# Fitting an antibody to a helical face of RapZ

The surface this antibody Fv covers is a mostly helical patch of the RNase adapter protein RapZ from Klosneuvirinae. It mixes hydrophobic side chains with lysines and small polar residues, with the N-terminal loop along one edge.

Target sequence: MDNNYILNIERELTILTWGKSSRKFKPNESQKNFSVGMISILDYGLNLKKINGKNHELQNLIMSDKSFIQTIKSIVLEIEKNNYNTISICCDQGRHRSVAVAEIIKKIYYPQTNIKHLDL

Starting Fv: VH: EVQLQQSGVELVRAGSSVKMSCKASGYSLTRLIMNWVKQRPGQGLEWIGYNYLYIDKIAYNEKFKGKTTLTVDKSSSTAYMQLRSLTSEDSAVYFCARHDVFALRQDTDYWGQGTTLTVSS VL: DIQMTQIPSSLSASLGDRVSISCRASQDISNMLNWYQQKPDGTIKLLIYFAKNSASGVPSRFSGSGSGTDYSLTISNLEQEDIATYFCQQDYSNSATFGGGTKLEIK

Here is the predicted structure of the unmutated complex.
């Protein structure tokens, strides 16, 4: 993995989040879709029916989960390698994992990001 | 440039407490885990605990629970370790070491220079 | 907690030699093992992470191997700057324990 590329913190990134239960295909304007639905959050001990991925406690748990951390870093490296400006991120319902991951990417790497949560 | 600057040599009496510092400069706190490690003279390294500064998550080596308190001052980017009820067994060099959780480069583990603690009777 | 047994405790070798340092965990640590170098002035740096991945800027003569409970650090073509103490450390549990260290000297 070549990580010598300089992170463009000024990148005006658009992230569209969506759920596979709501749609069959990534949004047309997305240049690349990333799935995060393979990583379980059921063991986090949260009442998922009462929250969505904008929840601070869920985001903090994801930020300390090694599987999510590696996936997020891989997404950012691919954005820089391919110079993407519009991406999409999905999970099963489009309410928790994809939403939280998008918010974390904005918070950590790309503060100029515009996020659209399509299935929230 | 990232640097970890630790507080200086400490000479303290047995039974007292000491609080040492580790200041991170040139670095964002949002990604920082600060580890603390003990090294007695001529001996190996012993992990004490960490503080994941952004999310305020703290973990201790069970051996050091009750002995140690880890804190952080986010405004000054300074991590602290307090040791209490000092004995001669606490005489050691204490290192802070930072790990950038979200760093894209593989060379993100940096160590401070160490703080030498001598506990006298 | 997880105990790390590191062998040998000291090692003397000649420039250009190939040496290996062994590290055994008391349980399976799933390759979550790091190697550190501590120079004589006390400074410490990461050499290898996740058992076999070189940290940035580490010469290729340093390599890690192993799995499960048994791991090794190999230093080929020894150079004078390799005089140091080497430590393994498991990153599997929250109680990130270290091996006892191996002091390397060059004749």
């Amino acid at each position: 993995m070549d990580n010598n590329y300089i992170l463009n913190i000024e990148r005006e990134l658009t992230i569209l989040t969506w759920g596979k239960s709501s749609r069959k295909f990534k949004p047309n304007e997305s240049q690349k879709n990333f799935s995060v639905g393979m990583i379980s959050i059921l063991d986090y001990g949260l009442n998922l029916k009462k929250i969505n991925g904008k929840n601070h406690e869920l985001q903090n748990l994801i930020m300390s989960d090694k599987s999510f951390i590696q996936t997020i870093k891989s997404i950012v490296l691919e954005i820089e390698k391919n110079n993407y400006n519009t991406i999409s991120i999905c999970c099963d319902q489009g309410r928790h994992r994809s939403v939280a991951v998008a918010e974390i990417i904005k918070k950590i790497y790309y503060p100029q990001t515009n996020i659209k949560h399509l299935d929230l | 440039e990232v640097q970890l600057q630790q507080s200086g040599v400490e000479l303290v009496r047995a039974g007292s407490s000491v609080k040492m510092s580790c200041k991170a400069s040139g670095y964002s706190l949002t990604r920082l885990i600060m580890n603390w490690v003990k090294q007695r003279p001529g001996q190996g390294l012993e992990w004490i605990g960490y503080n994941y500064l952004y999310i305020d998550k703290i973990a201790y080596n069970e051996k050091f629970k009750g002995k140690t308190t880890l804190t952080v001052d986010k405004s000054s980017s300074t991590a602290y370790m307090q040791l209490r009820s000092l004995t001669s067994e606490d005489s050691a060099v204490y290192f802070c070491a930072r790990h950038d959780v979200f760093a894209l480069r593989q060379d993100t583990d940096y160590w401070g220079q160490g703080t030498t603690l001598t506990v006298s009777s | 907690d997880i105990q790390m047994t590191q062998i040998p405790s000291s090692l003397s070798a000649s420039l250009g030699d190939r040496v290996s340092i062994s590290c055994r965990a008391s349980q399976d640590i799933s390759n979550m093992l790091n190697w550190y170098q501590q120079k004589p002035d006390g400074t410490i740096k990461l050499l290898i992470y996740f058992a076999k991945n070189s940290a940035s800027g580490v010469p290729s003569r340093f390599s890690g191997s192993g799995s499960g409970t048994d791991y090794s650090l190999t230093i080929s073509n020894l150079e004078q700057e390799d005089i140091a103490t080497y430590f393994c450390q498991q990153d599997y549990s929250n109680s990130a324990t270290f091996g006892g260290g191996t002091k390397l000297e060059i004749k």

All structures and binding effects here are computed, and nothing has been measured. Numbering runs sequentially along each chain instead of following an antibody scheme. Binder residues are labelled heavy or light, and unlabelled residues belong to the target.

## The rim and the contacts around Met63

Design 1 swaps heavy Leu32 to Ala in CDR-H1 and light Asn31 to Lys in CDR-L1. Neither old residue holds a contact with the target. This variant is predicted to associate more readily than the starting Fv, so both swaps stay. The new residues also make no lasting contact, leaving the gain unexplained.

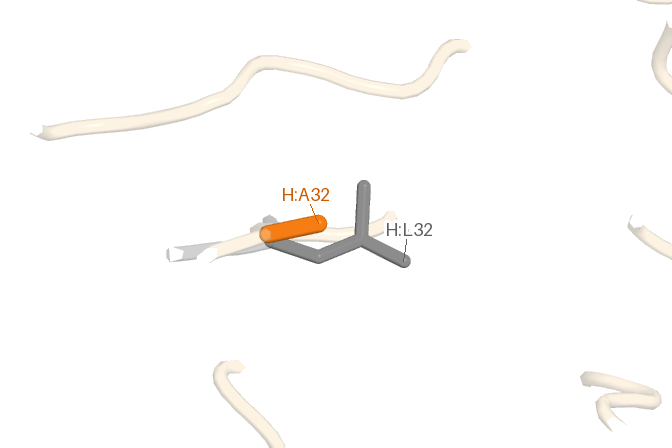
Heavy Leu32 to Ala, with the old side chain gray and the new one orange; target residues, blue in other close-ups, are too distant to appear. The close-ups each come from a single predicted structure, whose polar contacts are dashed; the description keeps to bonds found in a majority of the models.

Design 2 swaps heavy Tyr52 to Trp, light Ser30 to Arg and light Tyr92 to Leu. Heavy Tyr52, in CDR-H2, lies against Met63 and Ser64 and hydrogen-bonds to the Met63 backbone. Light Tyr92 grazes Lys66, and light Ser30 has no regular partner. This sequence is predicted to bind far more loosely than the best design so far and is dropped. Heavy Trp52 keeps the packing but loses the hydrogen bond, while the light contacts are unchanged. No single swap can be blamed from this comparison.

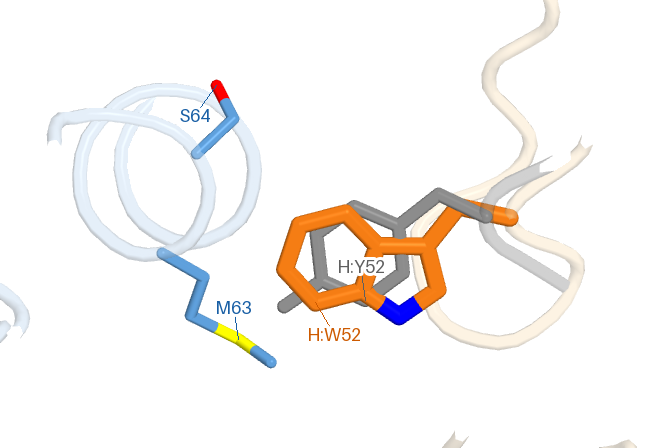
Heavy Tyr52 to Trp beside target Met63 and Ser64.

Design 3 swaps heavy Tyr52 to Trp again, now with heavy Tyr54 to Leu and light Met32 to Phe. Heavy Tyr54 rests on Met63 and Ile108, and light Met32 on Lys66. If the binder takes on these swaps, its engagement is expected to improve, and all three carry forward. Heavy Trp52 meets Ser64, heavy Leu54 meets Ile108, and light Phe32 spans Lys66 and Gln70, although CDR-H3 gives up some contact with Ile69 and Ile72. The phenyl ring may help by covering the aliphatic stems of those polar side chains.

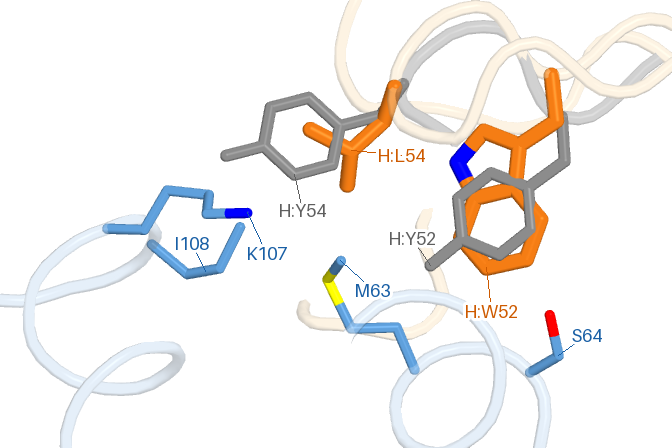
Heavy Tyr54 to Leu and heavy Tyr52 to Trp near target Met63, Ser64, Lys107 and Ile108.

Design 4 swaps light Lys52 to Ser, at a CDR-L2 position with no stable contact, and light Tyr92 to Leu, at the fringe of Lys66. The variant is modelled to associate more readily, and both swaps are kept. Light Leu92 still only brushes Lys66 and light Phe32 slips off Gln70, so the contacts offer no explanation. Two of design 2's swaps have now appeared in improved designs, which casts suspicion on light Arg30, though the backgrounds differ.

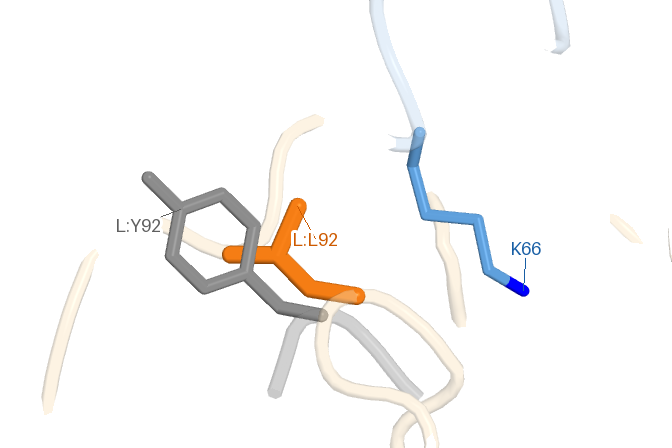
Light Tyr92 to Leu next to target Lys66.

## CDR-H3 and its CDR-H2 neighbours

Design 5 swaps heavy Trp52 to Arg, heavy Phe102 to Trp and heavy Arg105 to Leu. Heavy Trp52 currently covers Met63 and Ser64, and heavy Arg105 hydrogen-bonds to the Tyr5 backbone. Heavy Phe102 nestles among Met63, Ile69, Ile108 and Tyr109, with its backbone bonded to Tyr109. Predicted binding is far looser, and the swaps are discarded. No reliable bound arrangement emerges. An indole may be too large for that pocket, but the other swaps could also be responsible.

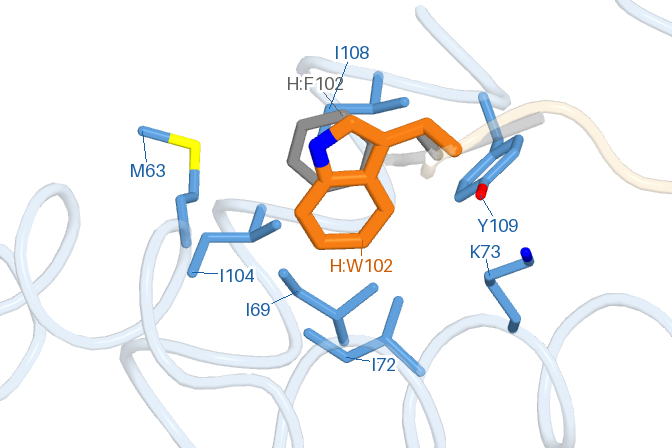
Heavy Phe102 to Trp among target Met63, Ile69, Ile72, Ile108 and Tyr109.

Design 6 swaps heavy Phe102 to Gly in that same pocket and heavy Ala103 to Ile, where the backbone hydrogen-bonds to Lys73. With these swaps, engagement is expected to be severely impaired, so neither stays. Again the binder cannot be placed with confidence. Glycine presumably empties the pocket and loosens the loop, while a branched isoleucine may crowd the backbone's approach to Lys73.

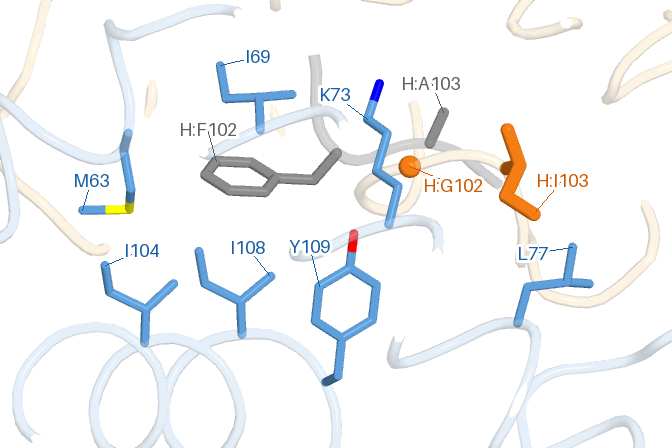
Heavy Phe102 to Gly and heavy Ala103 to Ile with target Met63, Ile69, Lys73 and Tyr109.

Design 7 swaps heavy Trp52 to Gln, over Met63 and Ser64, and heavy Arg105 to Phe, at the bond to the Tyr5 backbone. This variant is predicted to associate far less readily and is set aside. Heavy Phe105 lies against Asn4 and Tyr5, while heavy Gln52 hardly reaches Ser64. The new loop packing probably cannot repay the loss of both an aromatic contact and a hydrogen bond.

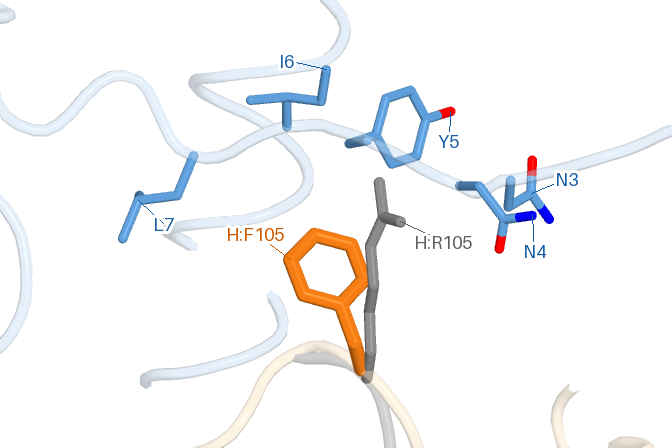
Heavy Arg105 to Phe along the target loop from Asn3 to Leu7.

Design 8 swaps heavy Trp52 to Tyr, heavy Leu54 to Trp and heavy Ile55 to Tyr. Between them, the old residues cover Asn60, Met63, Ser64 and Ile108. The resulting sequence is computed to bind much more loosely and is not kept. Heavy Tyr52 regains its hydrogen bond and heavy Tyr55 meets Met63 and Ser64, but heavy Trp54 finds no steady partner. The binder shifts, gaining some contacts while light Phe32 and light Asp91 lose Lys66. Extra bulk in CDR-H2 may be pushing it out of position.

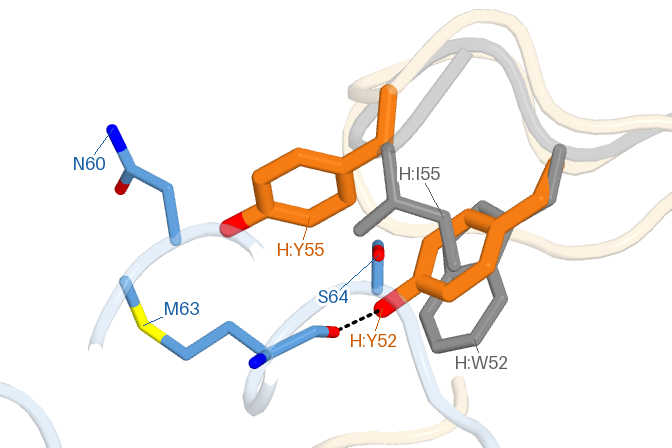
Heavy Ile55 to Tyr and heavy Trp52 to Tyr near target Asn60, Met63 and Ser64, with the old binder laid onto the new pose.

## The Lys66 flank and the hydrophobic patch

Design 9 swaps light Phe50 to Leu and light Ser95 to Arg. Light Phe50 leans on Gln70, whereas light Ser95 makes no consistent contact. If the binder adopts this pair, its predicted engagement is enhanced, and both carry forward. Light Leu50 only skims Gln70, light Arg95 has no steady partner, and light Phe32 recovers its contact with Gln70. The smaller leucine may leave that ring more room, though neither swap is tested alone.

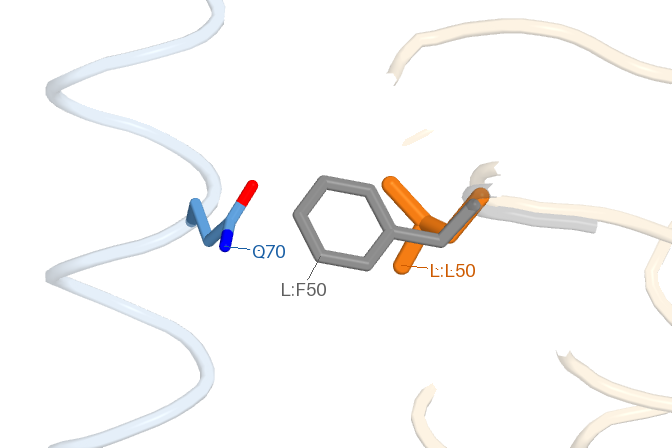
Light Phe50 to Leu beside target Gln70.

Design 10 swaps heavy Leu54 to Tyr, against Met63 and Ile108, and light Phe32 to Asn, against Lys66 and Gln70. The variant is expected to associate much less readily than the best design so far and is dropped. Heavy Tyr54 keeps the same partners, but light Asn32 scarcely reaches Lys66. Losing the light-chain ring therefore looks the likelier cause.

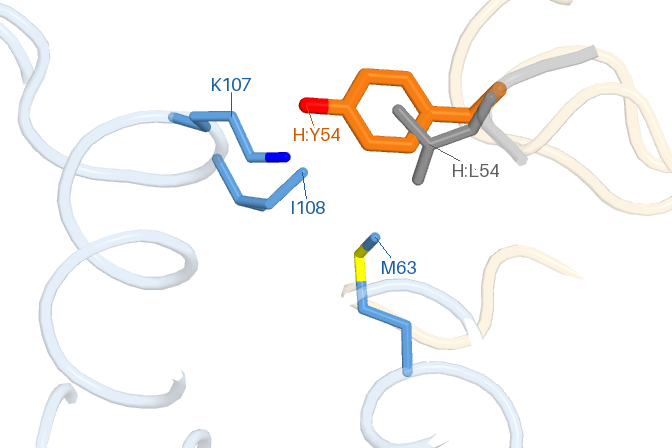
Heavy Leu54 to Tyr with target Met63, Lys107 and Ile108.

Design 11 swaps heavy Ala103 to Gln, heavy Leu104 to Asp and light Tyr49 to Asn. Heavy Ala103 supplies a backbone bond to Lys73, and heavy Leu104 sits among Leu7, Lys73, Val76, Leu77 and Tyr109. Light Tyr49 is a framework residue without a stable target contact. This sequence is predicted to bind far more loosely and is rejected. There is no dependable pose to inspect, but stripping water from a carboxylate in such a greasy site would plausibly be costly, even with a lysine nearby.

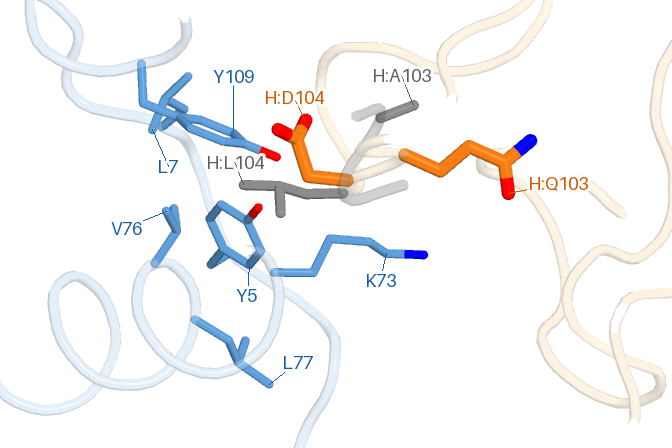
Heavy Leu104 to Asp and heavy Ala103 to Gln near target Leu7, Lys73, Val76, Leu77 and Tyr109.

## The charged borders and the pocket beside Tyr109

Design 12 swaps heavy Leu54 to Glu, light Asp91 to Ala and light Asn94 to Asp. Heavy Leu54 covers Met63 and Ile108. In CDR-L3, light Asp91 holds Lys66 through a salt bridge and a backbone hydrogen bond, and light Asn94 also hydrogen-bonds to it. With these swaps, modelled engagement is badly impaired, and none is retained. The binder moves: heavy Glu54 pairs with Lys107, the light Ala91 backbone bonds to Lys73, and light Asp94 meets Ile69. The new salt bridge seems a poor trade for the lost hold on Lys66 and packing on Ile108.

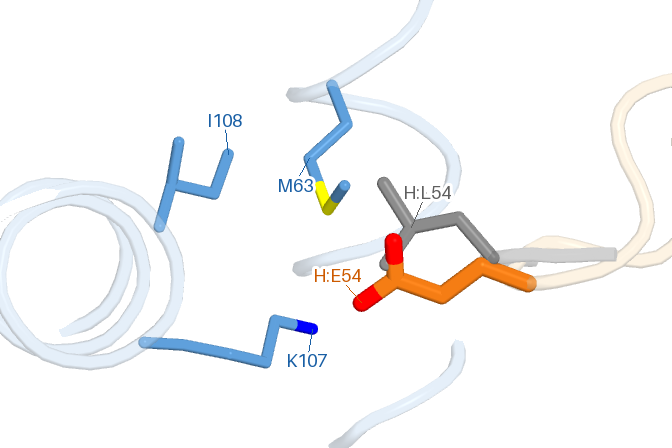
Heavy Leu54 to Glu with target Met63, Lys107 and Ile108.

Design 13 swaps heavy Leu54 to Arg and heavy Phe102 to His, both at residues touching Met63 and Ile108. This variant is computed to associate far less readily and is discarded. In a shifted pose, heavy Arg54 forms a salt bridge with Glu57 and lies along Asn60 and Leu61, while heavy His102 makes no lasting contact. Histidine is probably too polar to replace phenylalanine here, although the arginine may also draw the binder away.

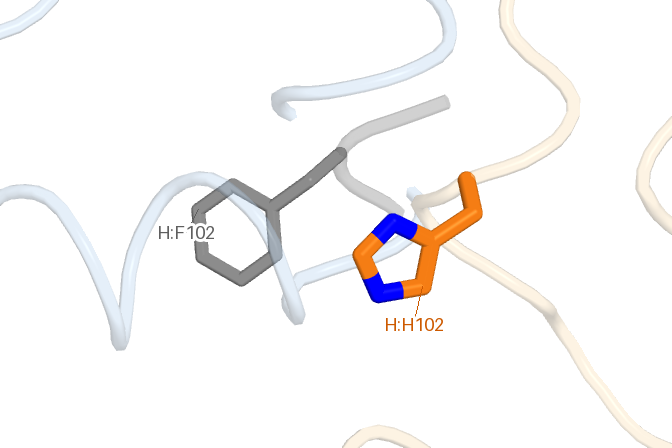
Heavy Phe102 to His, with the old binder laid onto the new pose and no target residue near enough to draw.

Design 14 swaps light Phe32 to Glu, over Lys66 and Gln70, and light Tyr49 to Lys, where there is no regular contact. The sequence containing them is predicted to bind more loosely, a milder setback, and is not kept. Light Glu32 forms a salt bridge with Lys66, but light Asp91 loses its own and heavy Leu54 leaves Ile108. Light Lys49 gains no partner. The two acids may simply compete for the same lysine.

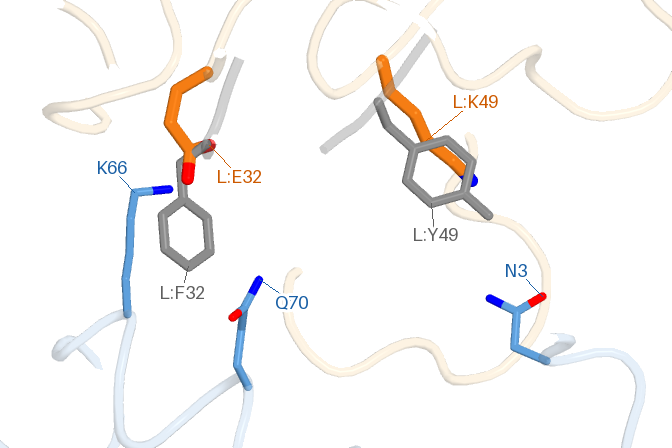
Light Phe32 to Glu and light Tyr49 to Lys with target Asn3, Lys66 and Gln70.

Design 15 swaps heavy Leu54 to Phe over Met63 and Ile108, heavy Phe102 to Tyr in the pocket, and light Asp91 to Glu at Lys66. If the binder takes these on, its engagement is expected to suffer greatly, so they are dropped. Heavy Phe54 adds contact with Lys107, and heavy Tyr102 adds Ile72 and a hydrogen bond to the Met63 backbone. However, light Glu91 keeps only the backbone bond to Lys66, and heavy Arg31 leaves Ile108. The lost salt bridge or the cost of burying a hydroxyl may outweigh the added contacts.

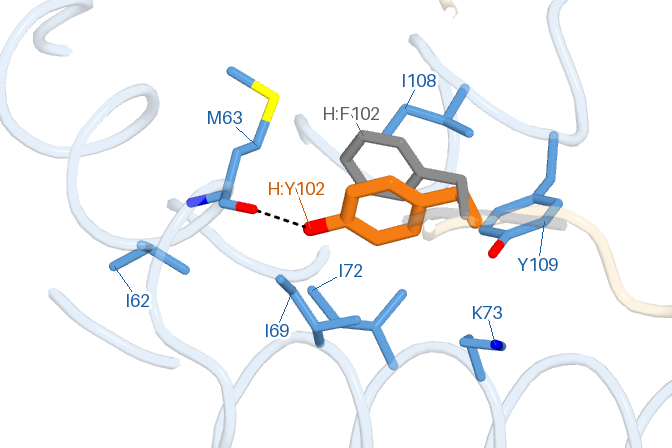
Heavy Phe102 to Tyr among target Met63, Ile69, Ile72, Ile108 and Tyr109.

## The whole interface

The overall best is design 9, with a confidently modelled interface and predicted binding far better than the start. Its heavy chain carries Leu32 to Ala, Tyr52 to Trp and Tyr54 to Leu. Its light chain carries Asn31 to Lys, Met32 to Phe, Phe50 to Leu, Lys52 to Ser, Tyr92 to Leu and Ser95 to Arg.

Final Fv: VH: EVQLQQSGVELVRAGSSVKMSCKASGYSLTRAIMNWVKQRPGQGLEWIGYNWLLIDKIAYNEKFKGKTTLTVDKSSSTAYMQLRSLTSEDSAVYFCARHDVFALRQDTDYWGQGTTLTVSS VL: DIQMTQIPSSLSASLGDRVSISCRASQDISKFLNWYQQKPDGTIKLLIYLASNSASGVPSRFSGSGSGTDYSLTISNLEQEDIATYFCQQDLSNRATFGGGTKLEIK

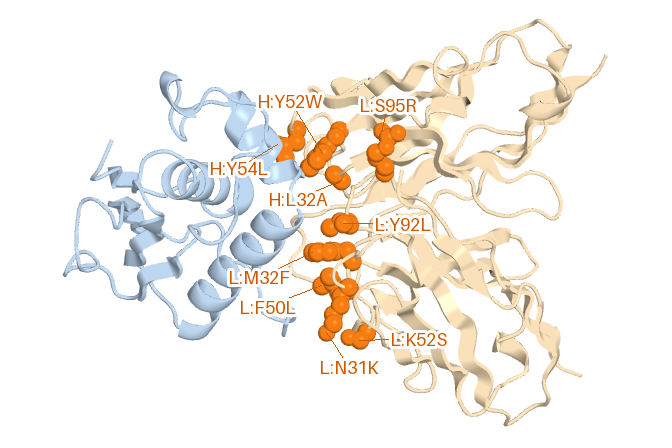
The final complex, with the target pale blue, the binder pale orange and side chains that differ from the start as orange spheres.

The predictions favor a hydrophobic CDR-H3 tip, with heavy Phe102 in the pocket of Met63, Ile69, Ile108 and Tyr109, and heavy Leu104 against Leu7, Val76 and Leu77. Alongside them, the backbones of heavy Val101 and the small heavy Ala103 bond to Lys73. In CDR-H2 they favor an aromatic heavy Trp52 by Ser64, with aliphatic heavy Leu54 and heavy Ile55 over Met63. Around Lys66 they favor the ring of light Phe32, the short acid of light Asp91 and a hydrogen bond from light Asn94.

Because every design combines swaps, these preferences are inferences, and several retained swaps make no steady contact at all. Still, the predictions argue against resizing the CDR-H3 anchors or making them polar, crowding CDR-H2 with large rings, and giving up existing packing or the hold on Lys66 for a new salt bridge.